Target, a YwbE family protein from Fluviicola: MKPERKDIKPGMIVLFIQKKHQSSGELTEGIVKSLLTSAPSHPHGIKIMTVDKLVGRVVEIVDSEVD

Starting binder, a nanobody (VHH): QVKLEESGGGLVQAGRSLRLSCAASEHLENFNIIGWFRQAPGKERESVAVILNSRDVISYADSVKGRFTISRDNAKKTLYLQMNSLKPEDTAVYYCAAILHRGRITYSWGQGTQVTVSS

Predicted structure:
């Protein structure tokens, strides 16, 4: 399950999919600046903007527990 | 998988400095993300300072901005964290991390080095 809105905060490092990569599934790393949607969840992930102005939908939070 | 080994931790008084090193078994520029994370007792692991290699973006946690500096020496395959003006709140285990996301997401973590800041 993709991260929900409540789990994503500005400053977190995330892996996300930009619109141009929707068909390929290519991931991009970024640092969250702001959340762009208000819904608590989305099948394709929460839309965010990064500090360097990229936009996409979050697939994974790097700051969270990894294993 | 890359091996990461942290060093330079210890017990220091507030206001003092430490420099952490992370020796990698592979070139640092091969990864999408490299950086320092920390985990204090009873808290979640949090990013401290990271480099996003593809766009040369550096990010610091708000709590360390102006005090900590991340740097690297690609020839020595070593990542550094200069920690100045240390506070008791900086007490944590510090981890070096390297993340690659090609095909699949691969996380590599060091064993951690303890930093304890006494008041």
């Amino acid at each position: 399950m993709k991260p929900e809105r409540k789990d994503i905060k500005p400053g977190m490092i995330v892996l996300f999919i930009q619109k141009k990569h929707q068909s390929s599934g290519e991931l991009t790393e970024g640092i969250v600046k702001s959340l762009l949607t208000s819904a608590p969840s989305h099948p394709h992930g929460i839309k965010i903007m990064t500090v360097d102005k990229l936009v996409g939908r979050v697939v994974e939070i790097v700051d969270s527990e990894v294993d | 998988q890359v091996k990461l080994e942290e060093s330079g931790g210890g017990l220091v008084q507030a206001g003092r400095s430490l420099r952490l090193s992370c020796a990698a078994s592979e070139h640092l520029e091969n990864f999408n993300i490299i950086g320092w994370f920390r985990q204090a007792p009873g808290k979640e692991r949090e990013s401290v300072a990271v480099i996003l290699n593809s766009r040369d973006v550096i990010s610091y946690a708000d709590s360390v901005k102006g005090r900590f500096t991340i740097s690297r020496d690609n020839a020595k395959k070593t990542l550094y964290l200069q920690m100045n003006s240390l506070k008791p709140e900086d007490t944590a285990v510090y981890y070096c991390a390297a993340i690659l996301h090609r095909g699949r997401i691969t996380y590599s973590w060091g064993q951690g080095t303890q930093v304890t800041v006494s008041s």

The site combined strands bearing hydrophobic side chains (target Ile13, Leu15 and Ile31) with scattered acids (target Glu29, Asp52 and Glu60) and an acid-rich tail from target Val62 onward. The nanobody's CDR2 lay across target Glu29, Gly30 and Ile31, while CDR3 reached from target Leu15 and Leu27 to the tail.

Residues are numbered sequentially along each chain, not by an antibody scheme, and belong to the binder unless marked as the target's. All structures and binding outcomes here were computed rather than measured.

## Variant 1: Tyr107Arg

Tyr107 in CDR3 hydrogen-bonded to target Glu60 and rested against target Val62 and Val66. Arginine was predicted to boost binding, and this variant became the baseline. Arg107 formed salt bridges with target Glu60 and Glu65 and a hydrogen bond to the backbone of target Ile61, while Ile33 gained contact with target Val62. A positive charge plausibly suited these acidic surroundings.

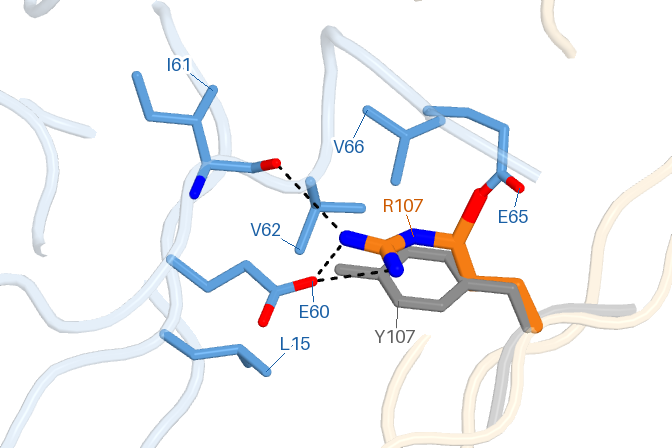
Tyr107Arg, with the old side chain gray, the new one orange, and target residues including Glu60, Ile61 and Glu65 blue. In every panel, a dashed line is a polar contact in that particular model; only those that persist from model to model count as bonds in the text.

## Variant 2: Leu52Tyr, Ser54Asn, Ser59Tyr

In CDR2, Leu52 covered target Glu29, Gly30 and Ile31, Ser54 hydrogen-bonded to target Glu29, and Ser59 touched target Ile31. The variant was far inferior by the score. Yet Tyr52 added hydrogen bonds to the target backbone, Asn54 kept the serine's bond, and Tyr59 extended to target Gly11 and Val51. The large rings may have shifted the binder, since Val50 lost target Ile13 and His101 lost target Leu15, but no single edit could be blamed.

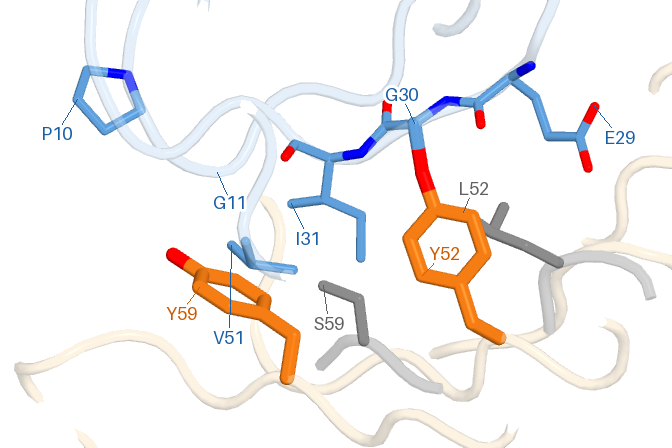
Leu52Tyr and Ser59Tyr with target Gly11, Glu29, Gly30, Ile31 and Val51.

## Variant 3: Ile99Leu

Ile99 in CDR3 sat against target Val62. Its isomer leucine was predicted to diminish binding greatly. Leu99 still met that valine, but Ile33 lost it, Val50 moved from target Ile13 to target Ile31, and Leu52 left target Gly30. The exact shape of isoleucine may have helped seat the surrounding interface.

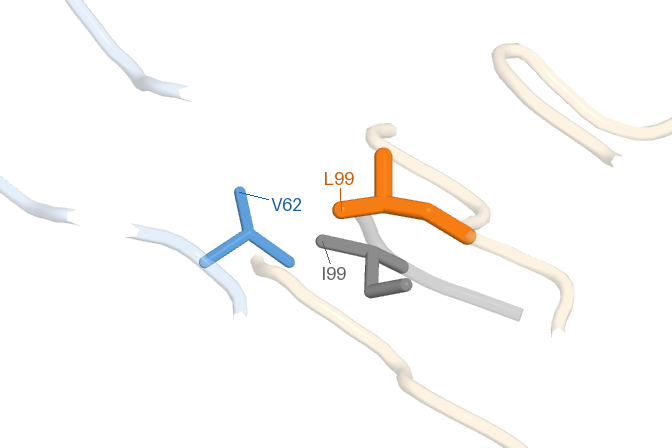
Ile99Leu beside target Val62.

## Variant 4: Ser54Lys

Ser54 in CDR2 made a hydrogen bond to target Glu29. With lysine there, the nanobody was predicted to bind more tightly, and the edit joined the baseline. Lys54 only grazed target Glu29, and Arg107 lost its salt bridge to target Glu65, so the contacts did not explain the gain. General attraction between an added positive charge and an acidic surface was one possibility.

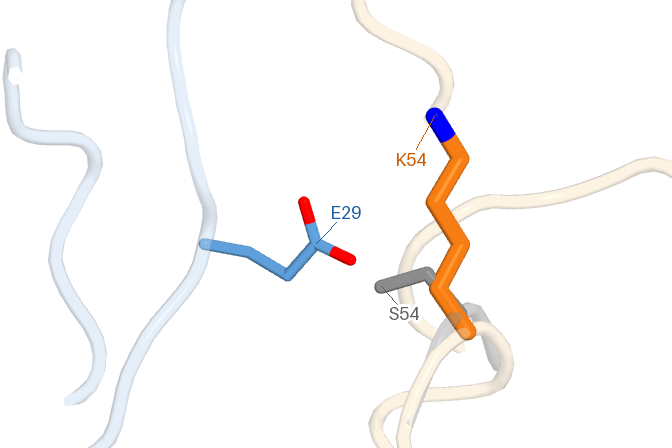
Ser54Lys beside target Glu29.

## Variant 5: Ile99Val

This edit took a carbon from Ile99, the CDR3 residue lying against target Val62. It was predicted to impair binding severely. Val99 made only faint contact with target Ile13 and Val62, and again Ile33 lost target Val62 and Val50 lost target Ile13. Taken with the leucine result, this suggested that the position needed both the length and the branching of isoleucine.

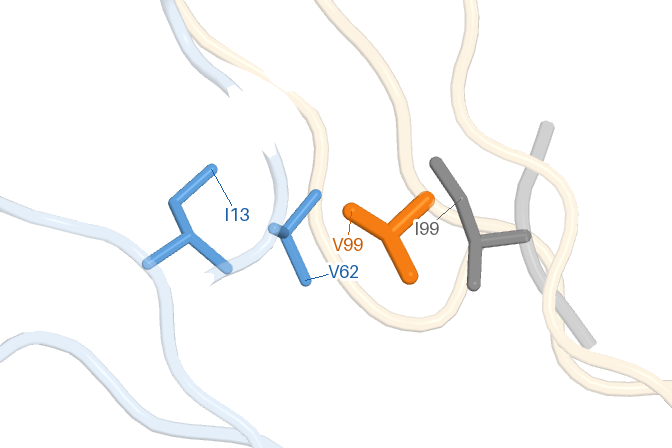
Ile99Val with target Ile13 and Val62.

## Variant 6: Leu52Ala

Leu52 spanned the target strand from Glu29 to Ile31. Cut back to alanine, it gave a variant predicted to bind far more weakly. The complex could not be modelled reliably, so there were no new contacts to read. Target Gly30 has no side chain, and leucine probably filled space above it that a methyl group could not.

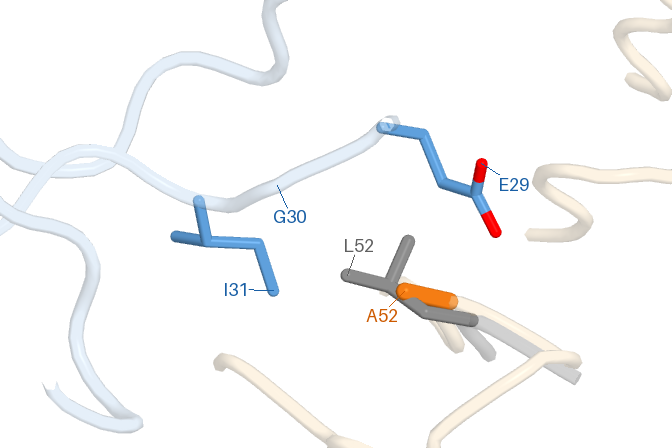
Leu52Ala with target Glu29, Gly30 and Ile31.

## Variant 7: Arg107Tyr

Arg107, which at this stage formed a salt bridge with target Glu60, was returned to the original tyrosine. The result was about level by the score, and the baseline kept arginine. Tyr107 hydrogen-bonded to target Glu60 and touched target Val62. Arginine's earlier advantage thus seemed to depend on context, perhaps on the bridge to target Glu65 that had disappeared when Lys54 arrived.

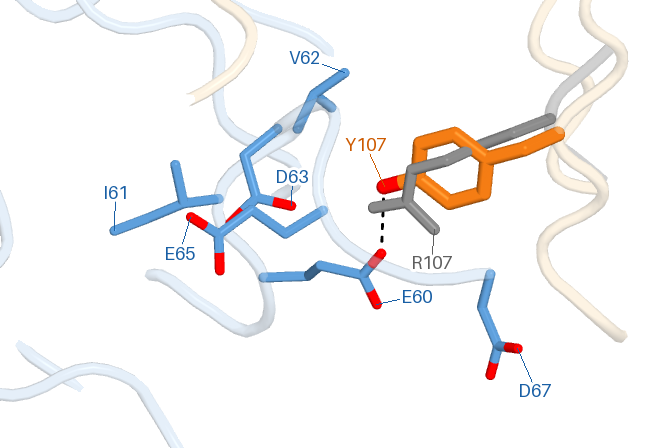
Arg107Tyr with target residues including Glu60, Val62 and Glu65.

## Variant 8: Val57Ile

Val57 in CDR2 leaned on target Asp52. The isoleucine variant was inferior by the score. Ile57 had the same partner and nothing changed elsewhere, leaving the result unexplained by contacts. Extra nonpolar bulk may have been unwelcome beside a carboxylate, which prefers to stay hydrated.

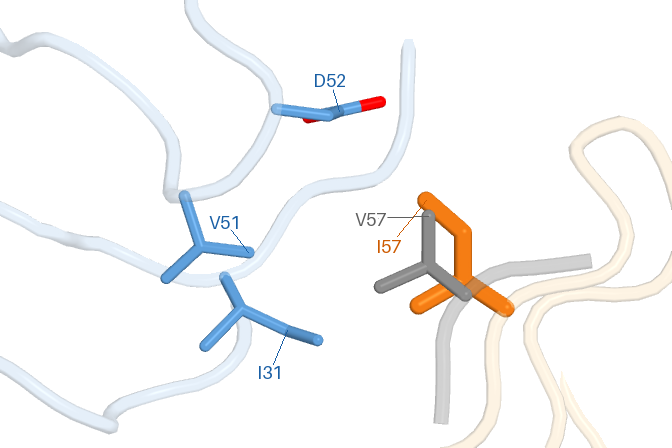
Val57Ile with target Ile31, Val51 and Asp52.

## Variant 9: Val50Ile

Val50, at the start of CDR2, contacted target Ile13. Isoleucine was predicted to leave binding essentially unchanged and was not carried forward. Ile50 kept target Ile13 and also reached target Ile31. This hydrophobic patch apparently had room for another carbon, although the added contact brought no clear benefit.

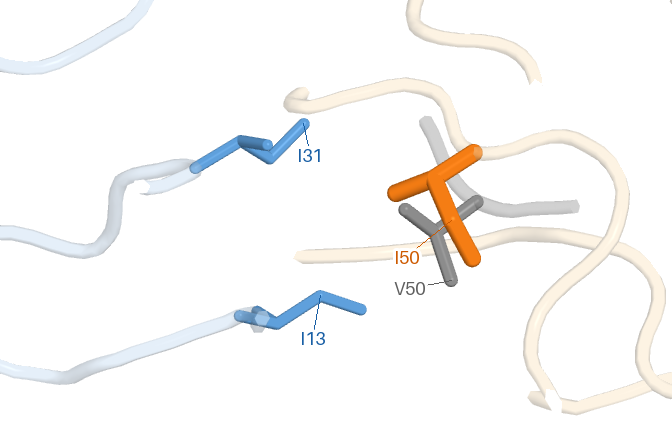
Val50Ile with target Ile13 and Ile31.

## Variant 10: Arg55Ala

Arg55 in CDR2 formed a salt bridge with target Asp52, hydrogen-bonded to the backbone of target Glu29 and lay along target Leu54. Alanine was predicted to diminish binding sharply. Only a marginal touch on target Asp52 remained, and Val57 lost that residue too. Arginine's combination of reach, charge and hydrogen-bond donors probably anchored this part of the loop.

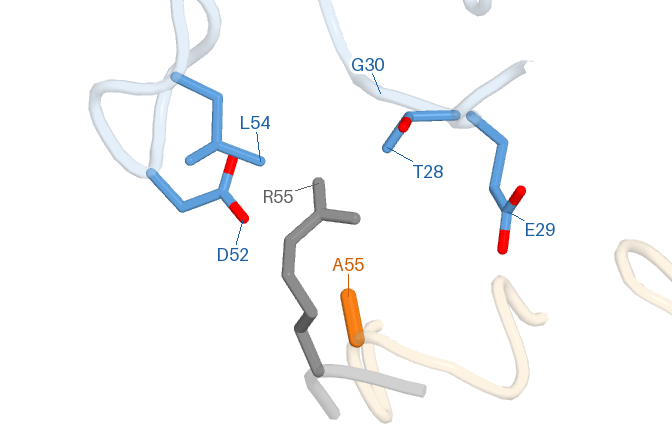
Arg55Ala with target residues including Glu29, Asp52 and Leu54.

## Variant 11: Asn32Ser

Asn32 in CDR1 only brushed target Glu29. The serine variant was predicted to bind more weakly. Ser32 made a similarly faint contact, while Ile33 lost target Val62, framework Arg45 gained target Ser64, and Val50 gained target Ile31. Nothing at the edited position accounted for the decline, which may have come indirectly through the shape of CDR1.

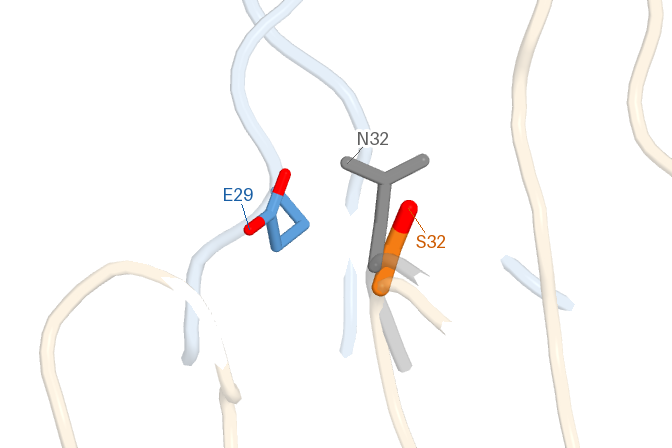
Asn32Ser beside target Glu29.

## Variant 12: Val57Leu, Ser59Ala, His101Leu

Val57 touched target Asp52, and Ser59 touched target Ile31. His101 in CDR3 rested on target Leu15 and Leu27 while hydrogen-bonding to target Glu29. Together the edits were predicted to impair binding greatly. Leu57 added target Ile31 and Ala59 retained it, whereas Leu101 contacted target Leu15 and Glu29 but gave up the hydrogen bond and target Leu27. Losing histidine's polar ring was a plausible cause, though the edits were not separated.

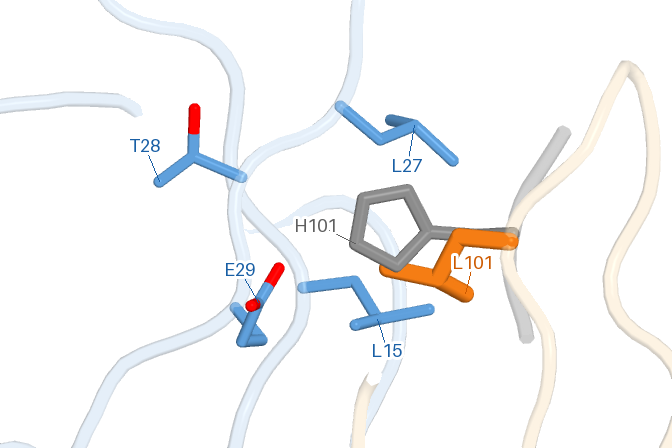
His101Leu with target Leu15, Leu27, Thr28 and Glu29.

## Variant 13: Asn53Thr, Leu100Ser, Ile105Leu

Neither Asn53 in CDR2 nor Leu100 in CDR3 had a consistent partner on the target, while Ile105 in CDR3 lay against target Leu15, Leu27 and Glu60. The variant was superior by the score, and all three edits entered the baseline.

Thr53 and Ser100 likewise made no lasting contact, and Leu105 only skimmed target Leu15, Glu60, Val62 and Asp67. The gains appeared elsewhere: Asn32 settled against target Glu29, and the framework engaged target Ser64 through Phe37 and a backbone hydrogen bond from Arg45. The edits may have altered how the nanobody met the tail, but none could be credited individually.

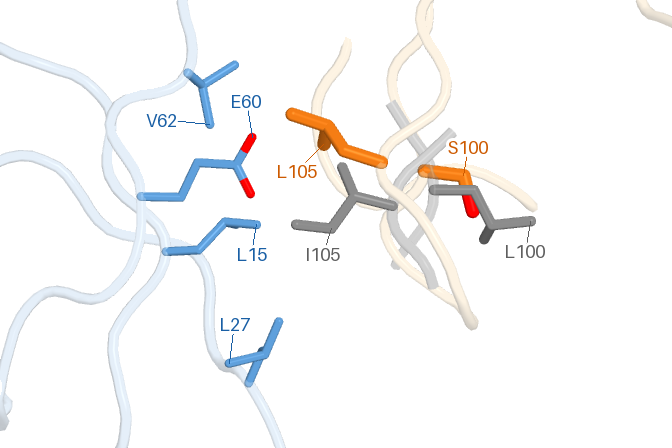
Ile105Leu and Leu100Ser with target Leu15, Leu27, Glu60 and Val62.

## Variant 14: Asn32Pro

Asn32 now sat against target Glu29. Predicted binding was about the same with proline, so asparagine stayed. Pro32 preserved the contact, although Arg107 lost a salt bridge it had by then formed with target Asp67. The amide therefore seemed dispensable in this baseline, and proline may have supported the loop in a way serine had not.

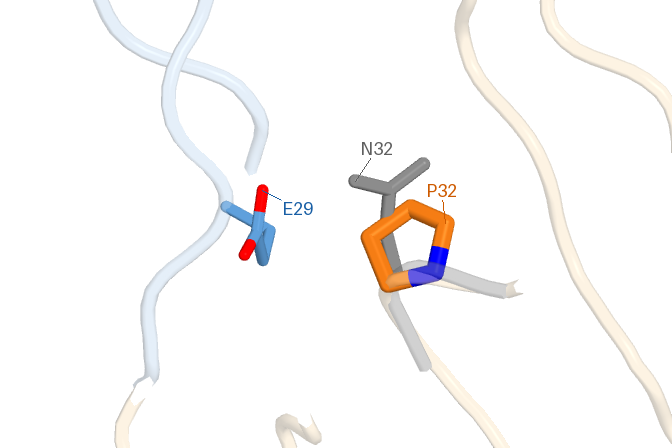
Asn32Pro beside target Glu29.

## Variant 15: Val57Thr, Ile58Leu, His101Phe

Val57 contacted target Asp52, its neighbour Ile58 had no regular target partner, and His101 touched target Leu15, Leu27 and Glu29, hydrogen-bonding to the last. This combination was predicted to bind much more weakly. Thr57 gained a hydrogen bond to target Asp52. Phe101 kept histidine's neighbours without its hydrogen bond, and Phe37 and Arg45 let go of target Ser64. As in variant 12, histidine's polarity may have mattered, but both variants also changed position 57.

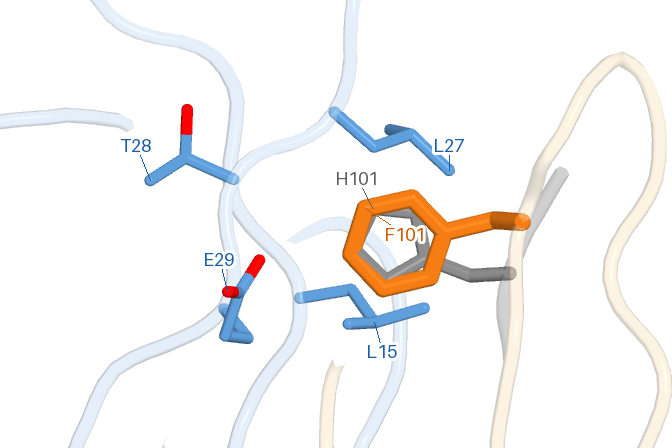
His101Phe with target Leu15, Leu27, Thr28 and Glu29.

## Variant 16: Ile33Met, Arg55Ser, Arg107Lys

Ile33 in CDR1 touched target Glu29. In this baseline Arg55 formed salt bridges with target Glu29 and Asp52, and Arg107 held target Asp63 and Asp67 through salt bridges and hydrogen bonds involving the backbone. By the score the variant was greatly inferior, and no dependable bound arrangement emerged. Given variant 10, removing Arg55 may have been enough, so the effects of the other edits remained unknown.

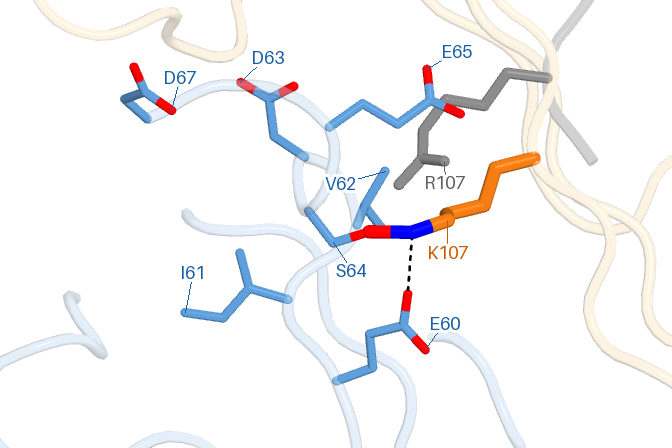
Arg107Lys with target residues including Glu60, Asp63, Glu65 and Asp67.

## Variant 17: Leu105Phe

Leu105 made light contact with target Leu15, Glu60, Val62 and Asp67. Phenylalanine was predicted to diminish binding. The ring sat more firmly on target Leu15, but Ile99 lost target Val62. The bulkier side chain may have won its own contact at the expense of a more useful one.

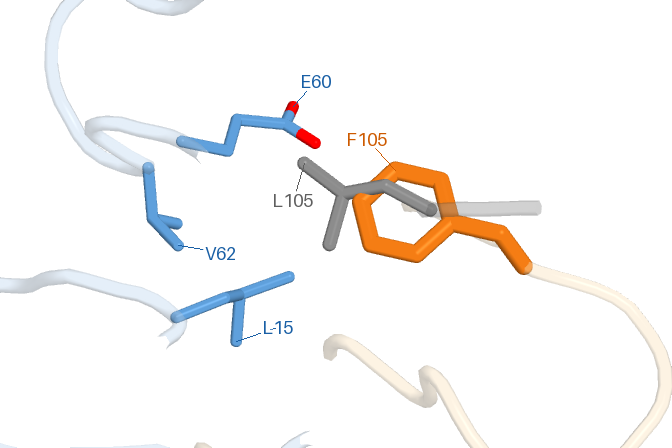
Leu105Phe with target Leu15, Glu60 and Val62.

## Variant 18: Val50Met, Arg55Val, Ser59Val

Val50 met target Ile13, Arg55 engaged target Glu29, Asp52 and Leu54, and Ser59 met target Ile31. These CDR2 edits were predicted to impair binding heavily, and the nanobody's placement became uncertain. Valine could supply neither the charge nor the side-chain hydrogen bonds of Arg55, which was the likeliest explanation, though the other edits may have contributed.

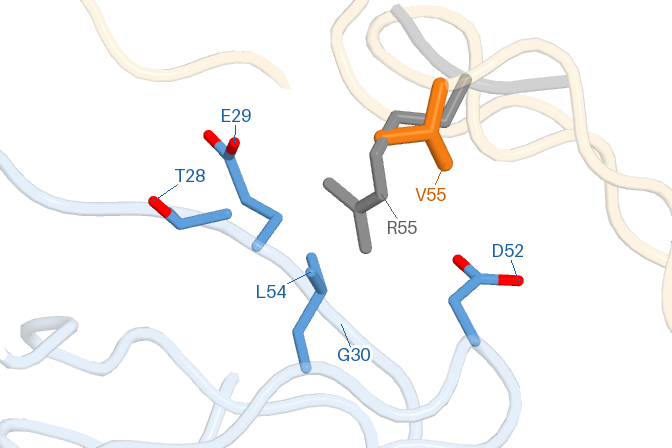
Arg55Val with target residues including Glu29, Asp52 and Leu54.

## Variant 19: Leu52Gln

Leu52 provided a nonpolar cover over target Glu29, Gly30 and Ile31. With glutamine, similar in size but polar, the nanobody was predicted to bind far more weakly. No trustworthy model of the complex resulted. Alongside the alanine result, this suggested that the position needed hydrophobicity as well as bulk.

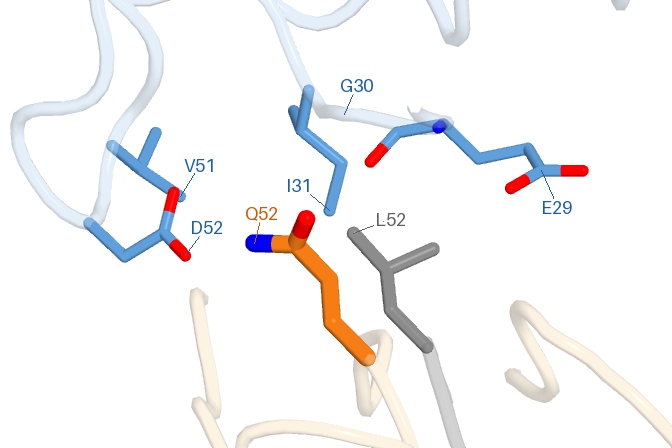
Leu52Gln with target residues including Glu29, Gly30 and Ile31.

## The final design

The best design was variant 13, which carried Asn53Thr, Ser54Lys, Leu100Ser, Ile105Leu and Tyr107Arg. It was far superior to the start by the score, and its interface was predicted with confidence.

Final sequence: QVKLEESGGGLVQAGRSLRLSCAASEHLENFNIIGWFRQAPGKERESVAVILTKRDVISYADSVKGRFTISRDNAKKTLYLQMNSLKPEDTAVYYCAAISHRGRLTRSWGQGTQVTVSS

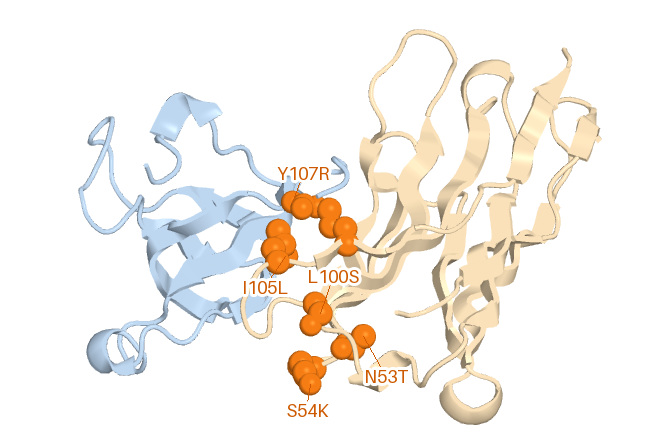
The whole final complex, with the target pale blue, the binder pale orange, and side chains that differ from the start as orange spheres.

## What this target wanted

The predictions most clearly favored leucine at 52 over target Gly30 and Ile31, arginine at 55 reaching target Glu29 and Asp52, and isoleucine at 99 against target Val62. Histidine at 101, pairing hydrophobic contact with a hydrogen bond to target Glu29, also appeared valuable, though only combined edits tested it.

Around this core, they favored positive charge near the target's acids, with lysine at 54 and arginine at 107, although tyrosine matched the latter in one setting. Thr53, Ser100 and Leu105 were favored as a set, accompanied by new framework contact with target Ser64. Position 50 tolerated isoleucine, and position 32 proline.

The predictions argued against removing Arg55, making position 52 small or polar, and even conservative swaps at 99. Less strongly, they disfavored isoleucine at 57, phenylalanine at 105 and serine at 32. Extra contacts alone were a poor guide, particularly when they came at the cost of the existing hydrophobic fit.